Side-chain replacements in a nanobody against prefoldin subunit beta

The target was prefoldin subunit beta from Aquificota: MNNQPTLSESLVLQLQLVRAELEQLERVKEFLKKLEPGRKIYINLGEVMAESNYLEAMQYLEEKEKELRALLLELESKVSASQFKV

The starting nanobody, numbered sequentially like the target, was: QVQLQESGGGLVQAGGSLRLTCALSERPSSSSALGWFRQPPGKEREFVASLLIRGGTTHYTDSVKGRFTISRDNAENTLYLQMNSLKTEDTAVYYCAALRLSLGGGLYVDDYWGQGTQVTVSS

Modelled complex:
């Protein structure tokens, strides 16, 4: 039998990580709003860095925030359901 | 992928201490969380402690606060769990875990787990 943990077994850690990433994303958005016009912006996509601009970067961050908030809601629901088993 | 190996478990008397070690095969990214979980006999696996790579924030389950400390060594790619003032209720198989959040072509979480190390606390 494969004893790899399921998604539910790591829910607490996932919740902590997603919350922290949302907080970081909010800090980055506030930084970008105060950045002087014309400053170069690069987006780290993991395997590449892509040159961007304020509007593109903000749109990218807002899309990722939407995904993270959707995941956060899903994880919060699963954690609440798991706690009722005790 | 990332491989994790726990060590440092064993038999210890109540009130004693142990330090668990988890070796990671590669350096975790800033969008990663490291953690310790445990499975007591006949019970489901439960969260013990975590450390978020970005900012170094730690979290602990209530029953271990003040007794256990999670930490890591960047140079050695190693996660630690220092367990002090051990109680018989701490008896469990302890697992280390690493989670990485990916934001590429869709949001997903990769998780990696060790095989566990037994900690037995005798009275």
């Amino acid at each position: 039998m494969n004893n790899q943990p399921t998604l539910s077994e790591s829910l607490v850690l996932q919740l902590q990580l997603v919350r922290a990433e949302l907080e970081q994303l909010e800090r980055v958005k506030e930084f970008l709003k105060k950045l002087e016009p014309g400053r170069k912006i690069y987006i780290n996509l993991g395997e590449v860095m892509a040159e961007s601009n304020y509007l593109e970067a903000m749109q990218y961050l807002e899309e990722k925030e939407k995904e993270l908030r959707a995941l956060l809601l899903e994880l919060e629901s699963k954690v609440s359901a798991s706690q009722f088993k005790v | 992928q990332v491989q994790l190996q726990e060590s440092g478990g064993g038999l210890v008397q109540a009130g004693g201490s142990l330090r668990l070690t988890c070796a990671l095969s590669e350096r975790p990214s800033s969008s990663s969380a490291l953690g310790w979980f445990r499975q007591p006999p006949g019970k489901e696996r439960e969260f013990v402690a975590s450390l978020l790579i970005r900012g170094g924030t730690t979290h602990y389950t209530d029953s271990v606060k003040g007794r256990f400390t999670i930490s890591r060594d960047n140079a050695e790619n190693t996660l630690y769990l220092q367990m002090n003032s051990l109680k018989t209720e701490d008896t469990a198989v302890y697992y280390c875990a690493a989670l990485r959040l990916s934001l590429g072509g869709g949001l997903y979480v990769d998780d990696y787990w060790g095989q566990g190390t037994q900690v037995t606390v005798s009275s």

All structures and binding outcomes were computed, and none was measured.

The first step made the replacement S30R in CDR1, where the serine only grazed target E21. Once S30R was in the sequence, predicted affinity was far lower, and the starting design remained the template, meaning the best design so far. No reliable bound arrangement emerged, so the contacts offered no explanation. A positive charge near a glutamate was evidently not enough to secure a gain.

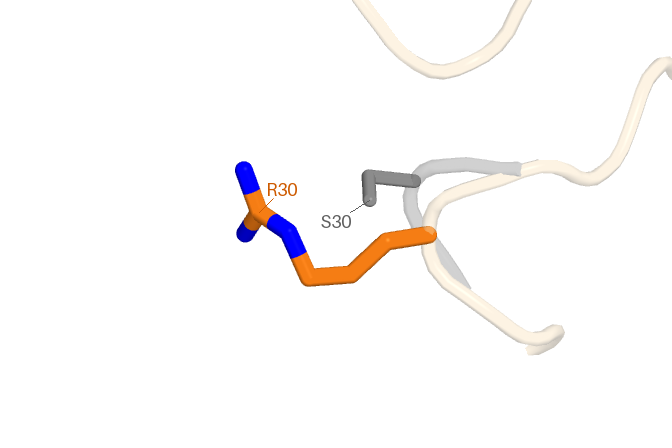
S30R with the variant laid onto the earlier pose and no target residue near enough to draw; close-ups show old side chains in gray, new ones in orange and target residues in blue. These views use one predicted model apiece and draw its polar contacts as dashes; the text goes by what most predictions agree on, which may be fewer bonds.

Step 2 introduced Y108K in CDR3, at a tyrosine with no consistent target contact. The predicted effect was stronger binding, and the variant became the template. The lysine made no consistent contact either, leaving the gain unexplained at the interface. An indirect effect on loop shape or overall charge was possible.

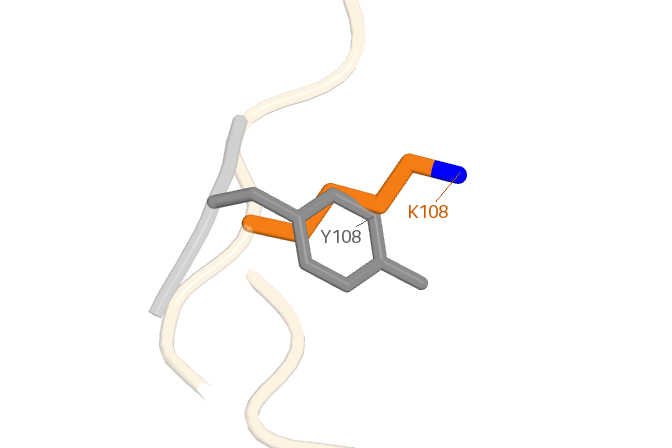
Y108K, with no target residue close enough to be drawn.

Step 3 tested L107V, shortening a CDR3 leucine that lay against the target's helical residues E67, L68 and L71. Predicted binding was roughly preserved in this mutant, and the template was retained. V107 no longer reached L71, but it kept E67 and L68 and formed a backbone hydrogen bond to E67, while binder L101 picked up target V18. These small gains may have offset the lost reach.

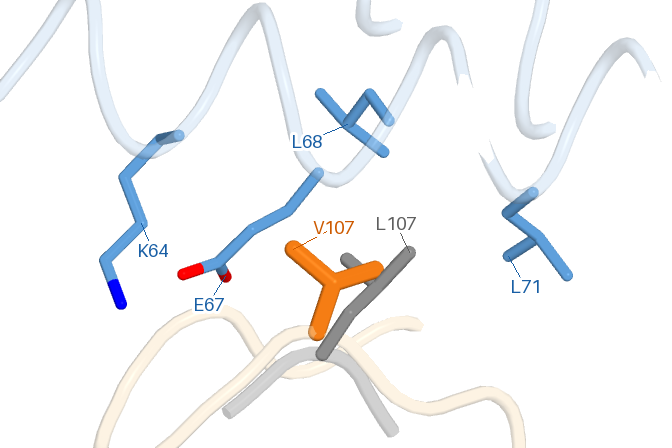
L107V beside target K64, E67, L68 and L71.

Step 4 combined L103I and V109T in CDR3. L103 had rested against target K64 and made a backbone hydrogen bond to it, and V109 had packed against target Q14. The prediction was reduced binding, so neither was kept. I103 still touched K64 but lacked the hydrogen bond, and T109 only brushed target Q14 and L71. Binder A33 also lost target L13 and L17, and binder F37 lost target S10. Branching next to the backbone at 103 or added polarity at 109 may have loosened the wider fit.

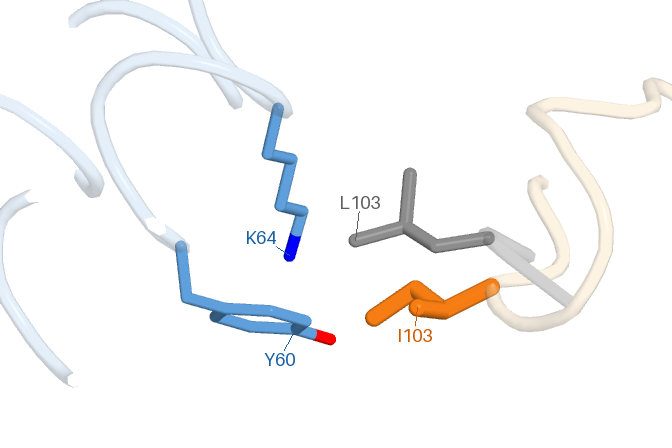
L103I beside target Y60 and K64.

Step 5 brought together S31N and A33D in CDR1 and R54Y in CDR2. S31 had hydrogen-bonded to target E21, and A33 had sat against target L13 and L17. R54 had formed a salt bridge with E21 and touched target Q24, although it lay near the like charge of target R27. With these replacements, the nanobody was predicted to bind far more loosely, and they were dropped. No dependable pose was found. Burying an aspartate against leucines and altering the partners of E21 were both plausible causes, but they could not be separated.

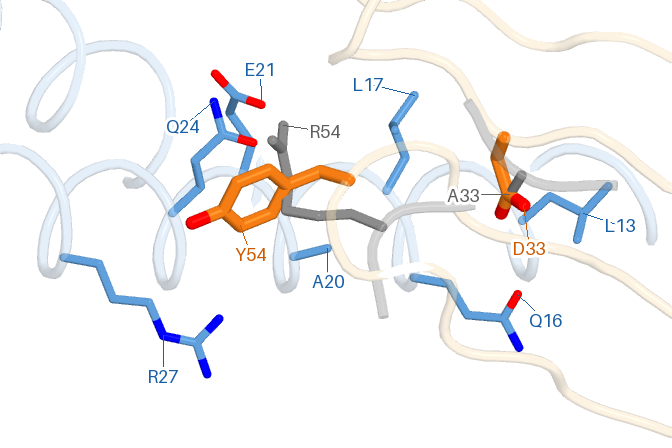
R54Y and A33D with target L13, Q16, L17, A20, E21, Q24 and R27.

Step 6 made L99F, V109L and D110Y in CDR3. L99 had contacted target L13, Q14 and L17, V109 had contacted Q14, and D110 had no regular partner. Predicted affinity was lower with this set, and the template stood. F99 kept L13 and Q14 but missed L17, L109 stayed on Q14, and Y110 found no partner. Binder S50 gained L13, while binder F47 lost target V12. The larger side chains may have shifted the nanobody on the helix without improving its coverage.

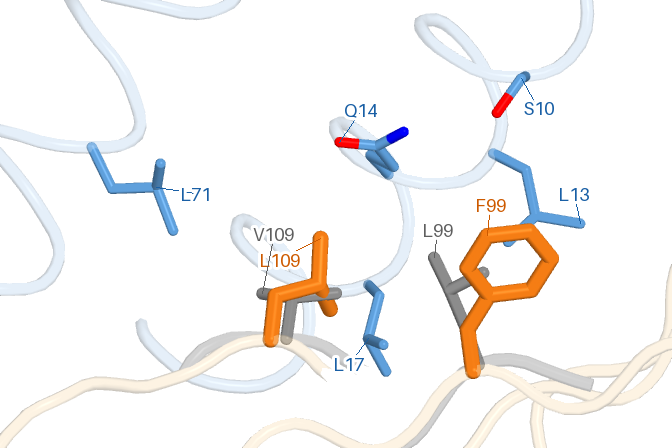
L99F and V109L with target S10, L13, Q14, L17 and L71.

Step 7 paired L34Y in CDR1 with L107M. L34 had been in marginal contact with target L13, whereas L107 had covered target E67, L68 and L71. The computed effect was weaker binding, and the pair was discarded. Y34 remained marginal, M107 lost L71, and binder D111 gained a hydrogen bond to target S10. Since valine at 107 had given up L71 without a clear penalty, that loss alone was an unlikely explanation. The flexible methionine or poor accommodation of the tyrosine may have mattered more.

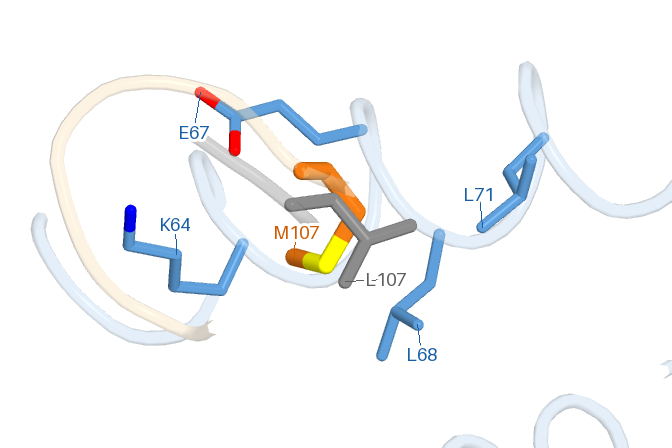
L107M beside target K64, E67, L68 and L71.

Step 8 introduced S30T and S32W in CDR1 and L52N in CDR2. The serines had only skirted target E21 and L17, respectively, and L52 had leaned on target Q16. Predicted binding was greatly diminished in the mutant, which was set aside. T30 and W32 stayed peripheral, and N52 hydrogen-bonded to the backbone of Q16. However, binder S31 lost its bond to E21, binder F37 lost target S10, and binder L101 lost target L68. The new polar contact apparently could not compensate for a broadly disturbed fit.

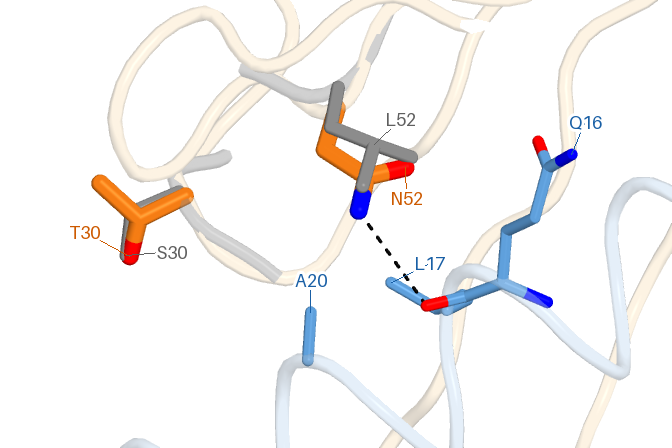
L52N and S30T with target Q16, L17 and A20.

Step 9 combined S50L in CDR2 with L103Q and V109H. S50 had hydrogen-bonded to target Q16, L103 had held target K64 through packing and a backbone bond, and V109 had touched target Q14. The prediction was a large reduction in binding, leaving the template unchanged. The nanobody took a different pose, with L50 against target Q16 and L17, Q103 without a lasting contact, and H109 just reaching target Q4. Exchanging polar and nonpolar character at these sites probably undermined the original arrangement.

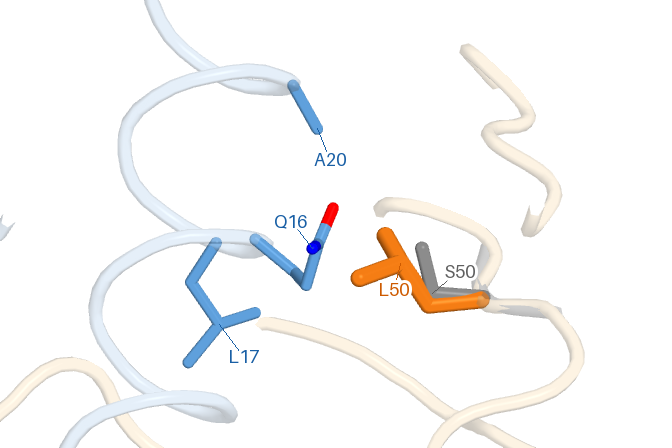
S50L with target Q16, L17 and A20, the old binder laid onto the new pose.

Step 10 made G105L and D111E in CDR3. G105 had no stable target contact, and D111 had only grazed target T6 and S10. The modelled nanobody bound more tightly with this pair and became the template. L105 settled against target L45 and made a backbone hydrogen bond to target K64, while binder G104 formed backbone bonds to target Y60 and K64. E111 hydrogen-bonded to S10 and target Q14, although binder V109 lost Q14. The leucine plausibly anchored the loop on a hydrophobic spot, and glutamate's extra methylene brought polar partners within reach, but neither was tested alone.

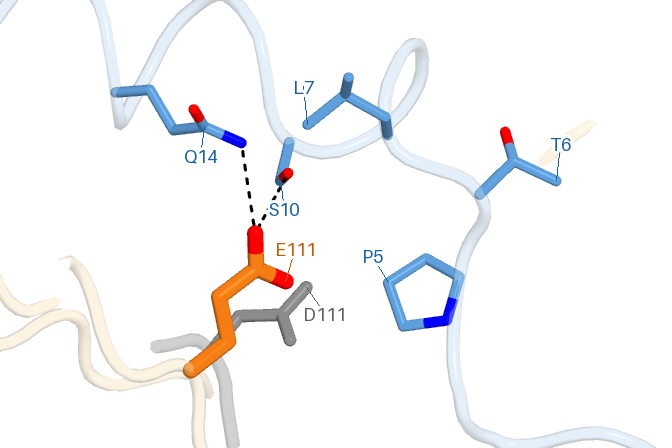
D111E with target P5, T6, L7, S10 and Q14.

Step 11 tested H59T in CDR2 with L103Q and G104N. H59 had lain against target Q16, L103 against target K64 and L68, and the G104 backbone had bonded to target Y60 and K64. With these in the sequence, computed affinity was lower, and none was carried forward. T59 hardly reached Q16, Q103 hydrogen-bonded to target E67, and N104 had no steady partner. Binder V109 regained target Q14, but binder L105 lost target L45 and K64, and binder R45 lost a salt bridge to target E9. The loop seemed to have slipped from its new anchorage.

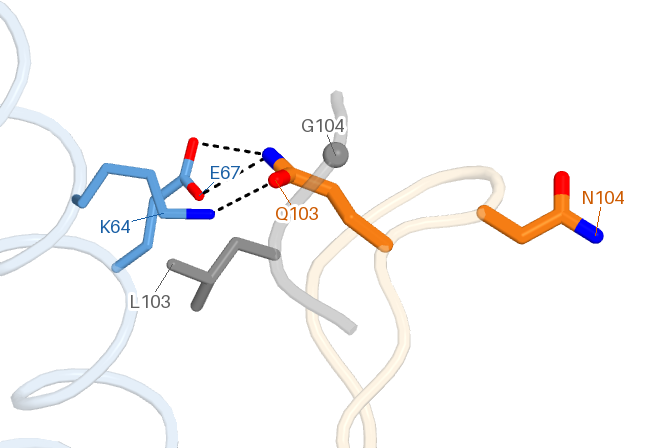
L103Q and G104N with target K64 and E67, the old binder laid onto the new pose.

Step 12 introduced S31D, L99S and G104D. S31 had bonded to target E21, L99 had packed against target L13 and Q14, and G104 had bonded to target Y60 and K64. The expected effect was much weaker binding, so the template was kept. D31 merely brushed target L17, S99 retained only L13, and D104 just reached target G46. Binder L103 moved from K64 to E21 and binder L105 lost target L45 and K64, despite new packing by binder F37 and V109. Repulsion between D31 and E21, a smaller hydrophobic surface and the loss of glycine could each have contributed.

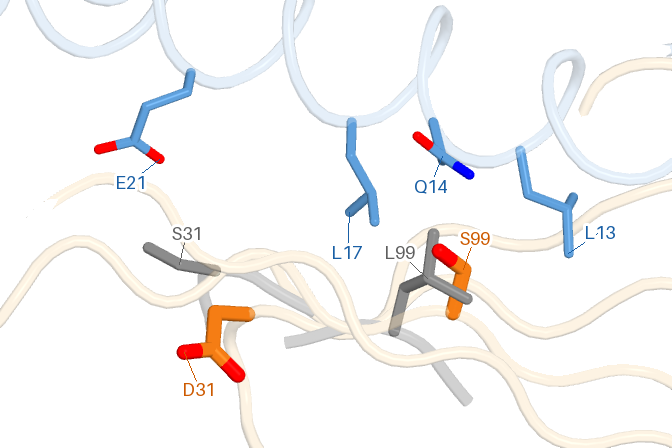
L99S and S31D with target L13, Q14, L17 and E21.

Step 13 combined G35F in CDR1 with S50T and G104L. G35 had been at the edge of contact with target L13, S50 had bonded to target Q16, and G104 to target Y60 and K64. Predicted binding was sharply diminished, and the mutant was dropped. It yielded no trustworthy pose from which to read contacts. Large side chains at former glycines may have caused crowding or excluded a needed backbone conformation.

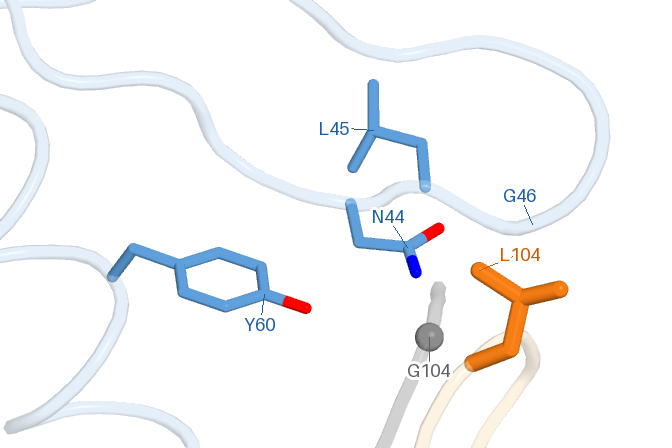
G104L with target N44, L45, G46 and Y60.

Step 14 paired R54L with L105Q. R54 had engaged target E21 and Q24, and L105 had engaged target L45 and K64. The prediction was reduced binding, and the template stood. L54 kept Q24 but could not form the salt bridge, and Q105 made no sustained contact. The backbone bonds from binder G104 to target Y60 and K64, and from binder L107 to target E67, also disappeared. This was consistent with a charge pair at 54 and a hydrophobic anchor at 105 both being useful.

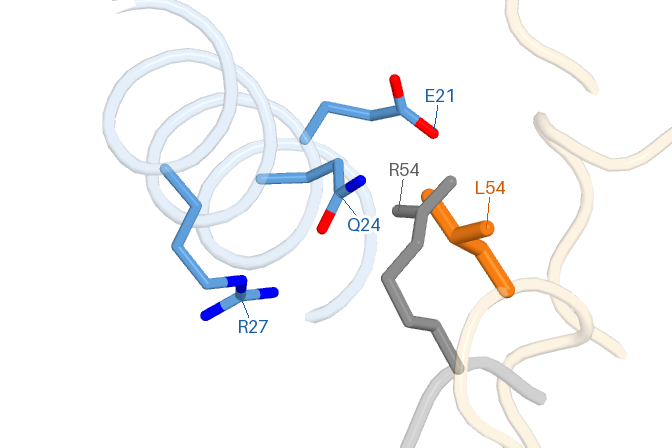
R54L with target E21, Q24 and R27.

Step 15 made L34F and L103Y, replacing a leucine that grazed target L13 and another that lay against target K64 and L68. The variant was predicted to bind more loosely and was not retained. Both aromatic residues reproduced the old contacts, and binder F37 gained target E9. However, binder G104 lost its bonds to target Y60 and K64, and binder L105 lost target L45. The tyrosine may have displaced its loop neighbors, though a cost from F34 could not be excluded.

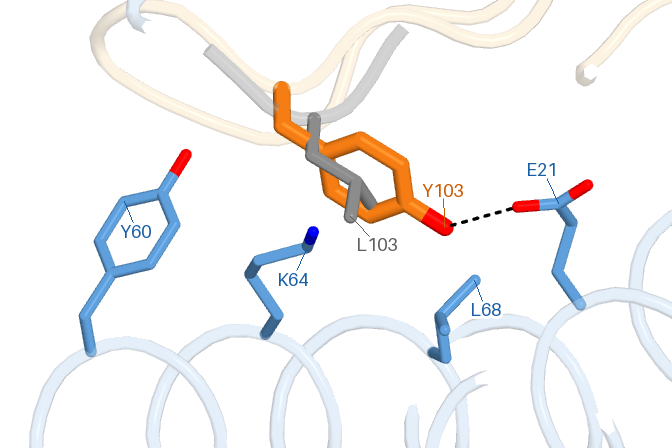
L103Y with target E21, Y60, K64 and L68.

Step 16 introduced L99V, G106S and L107V in CDR3. L99 had contacted target L13 and Q14, and G106 had skimmed target K64 and E67. L107 had packed against target E67, L68 and L71, with a backbone bond to E67. Once these were in the sequence, predicted affinity was higher, and the variant became the template. V99 added target L17, S106 remained peripheral, and V107 gave up only L71. Binder V109 regained Q14, and binder W113 exchanged target P5 for E9. L107V alone had been neutral on an earlier template, so the gain may have come from a closer fit at 99, a less flexible loop at 106, or the combination.

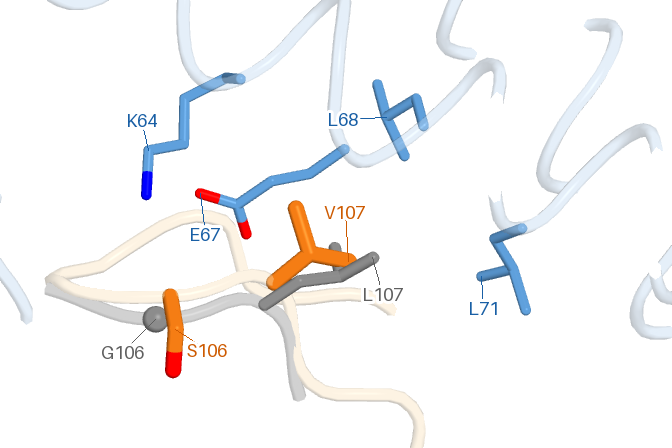
L107V and G106S with target K64, E67, L68 and L71.

Step 17 tested H59L at the histidine lying against target Q16. The modelled binding was neither clearly stronger nor weaker, and the histidine was retained. L59 made the same contact, suggesting that this site needed sufficient bulk more than the imidazole's polar chemistry.

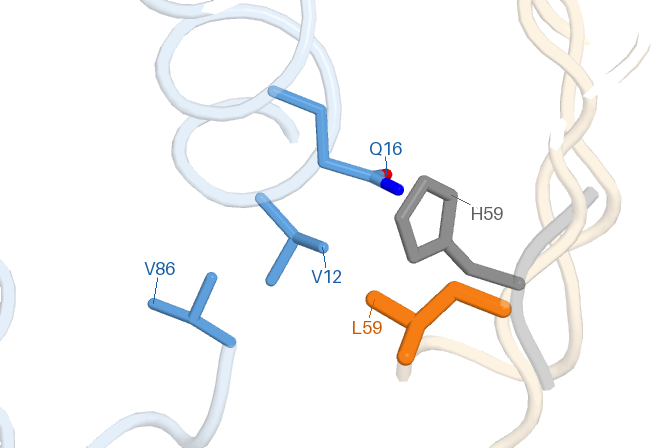
H59L with target V12, Q16 and V86.

Step 18 combined S50E and R54Y. S50 had hydrogen-bonded to target Q16, and R54 had paired with target E21 while touching target Q24. Predicted binding was diminished in this mutant, and the template was unchanged. E50 packed against Q16 and target L13 without the hydrogen bond, and Y54 kept only Q24. Binder F47 gained L13, but the added packing probably did not repay the lost polar interactions or the placement of a charge beside a leucine.

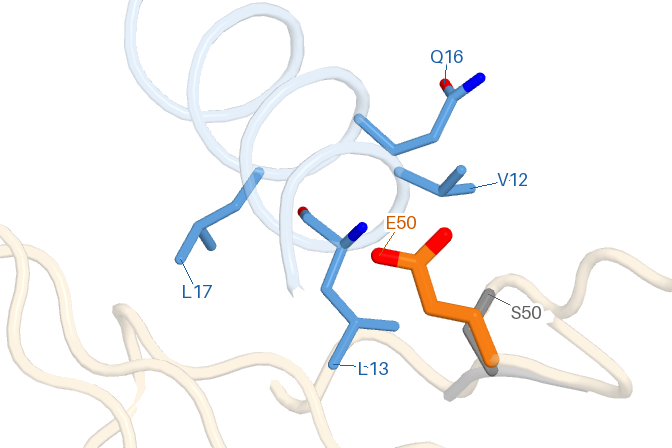
S50E with target V12, L13, Q16 and L17.

The best design overall came from step 16 and carried L99V, G105L, G106S, L107V, Y108K and D111E, all in CDR3. It was predicted to bind far better than the starting design, with a confidently modelled interface.

Its sequence was: QVQLQESGGGLVQAGGSLRLTCALSERPSSSSALGWFRQPPGKEREFVASLLIRGGTTHYTDSVKGRFTISRDNAENTLYLQMNSLKTEDTAVYYCAAVRLSLGLSVKVDEYWGQGTQVTVSS

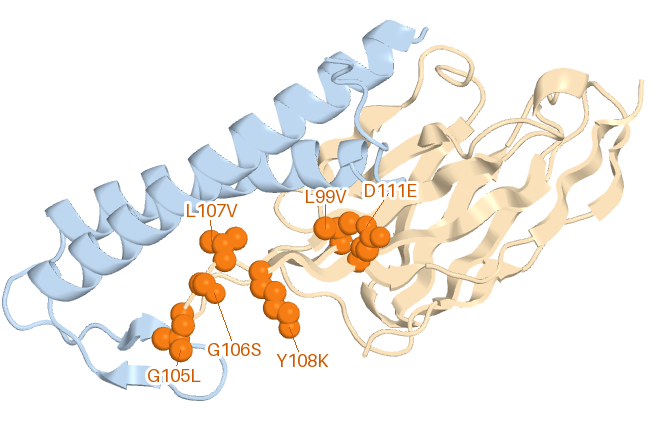
The final complex, with the target in pale blue, the binder in pale orange and the side chains that differ from the start as orange spheres.

The predictions favored a binder that covered the target helix around V12, L13, Q14 and L17 with compact nonpolar side chains at A33, V99 and V109, alongside binder F37, F47 and L101, which were never replaced. Polar partners bordered this patch: binder S31 and R54 for target E21, binder S50 for target Q16, binder E111 for target S10, and binder R45 for target E9. Binder L52 and either histidine or leucine at 59 supplied packing against Q16. A second patch, formed by target L45, Y60, K64, E67 and L68, suited leucines at binder 103 and 105, glycine at 104, and valine or leucine at 107, reinforced by backbone hydrogen bonds. Lysine was preferred to tyrosine at binder 108 without any steady contact.

The predictions disfavored arginine at binder 30, and combinations that placed acids at 31 or 33, aromatics at 32, 34, 35, 99 or 103, or glutamine at 103 or 105. Every variant that replaced binder S50, R54, L103 or G104 also had weaker predicted binding. Because those replacements always came in groups, the case for preserving each residue remained an inference.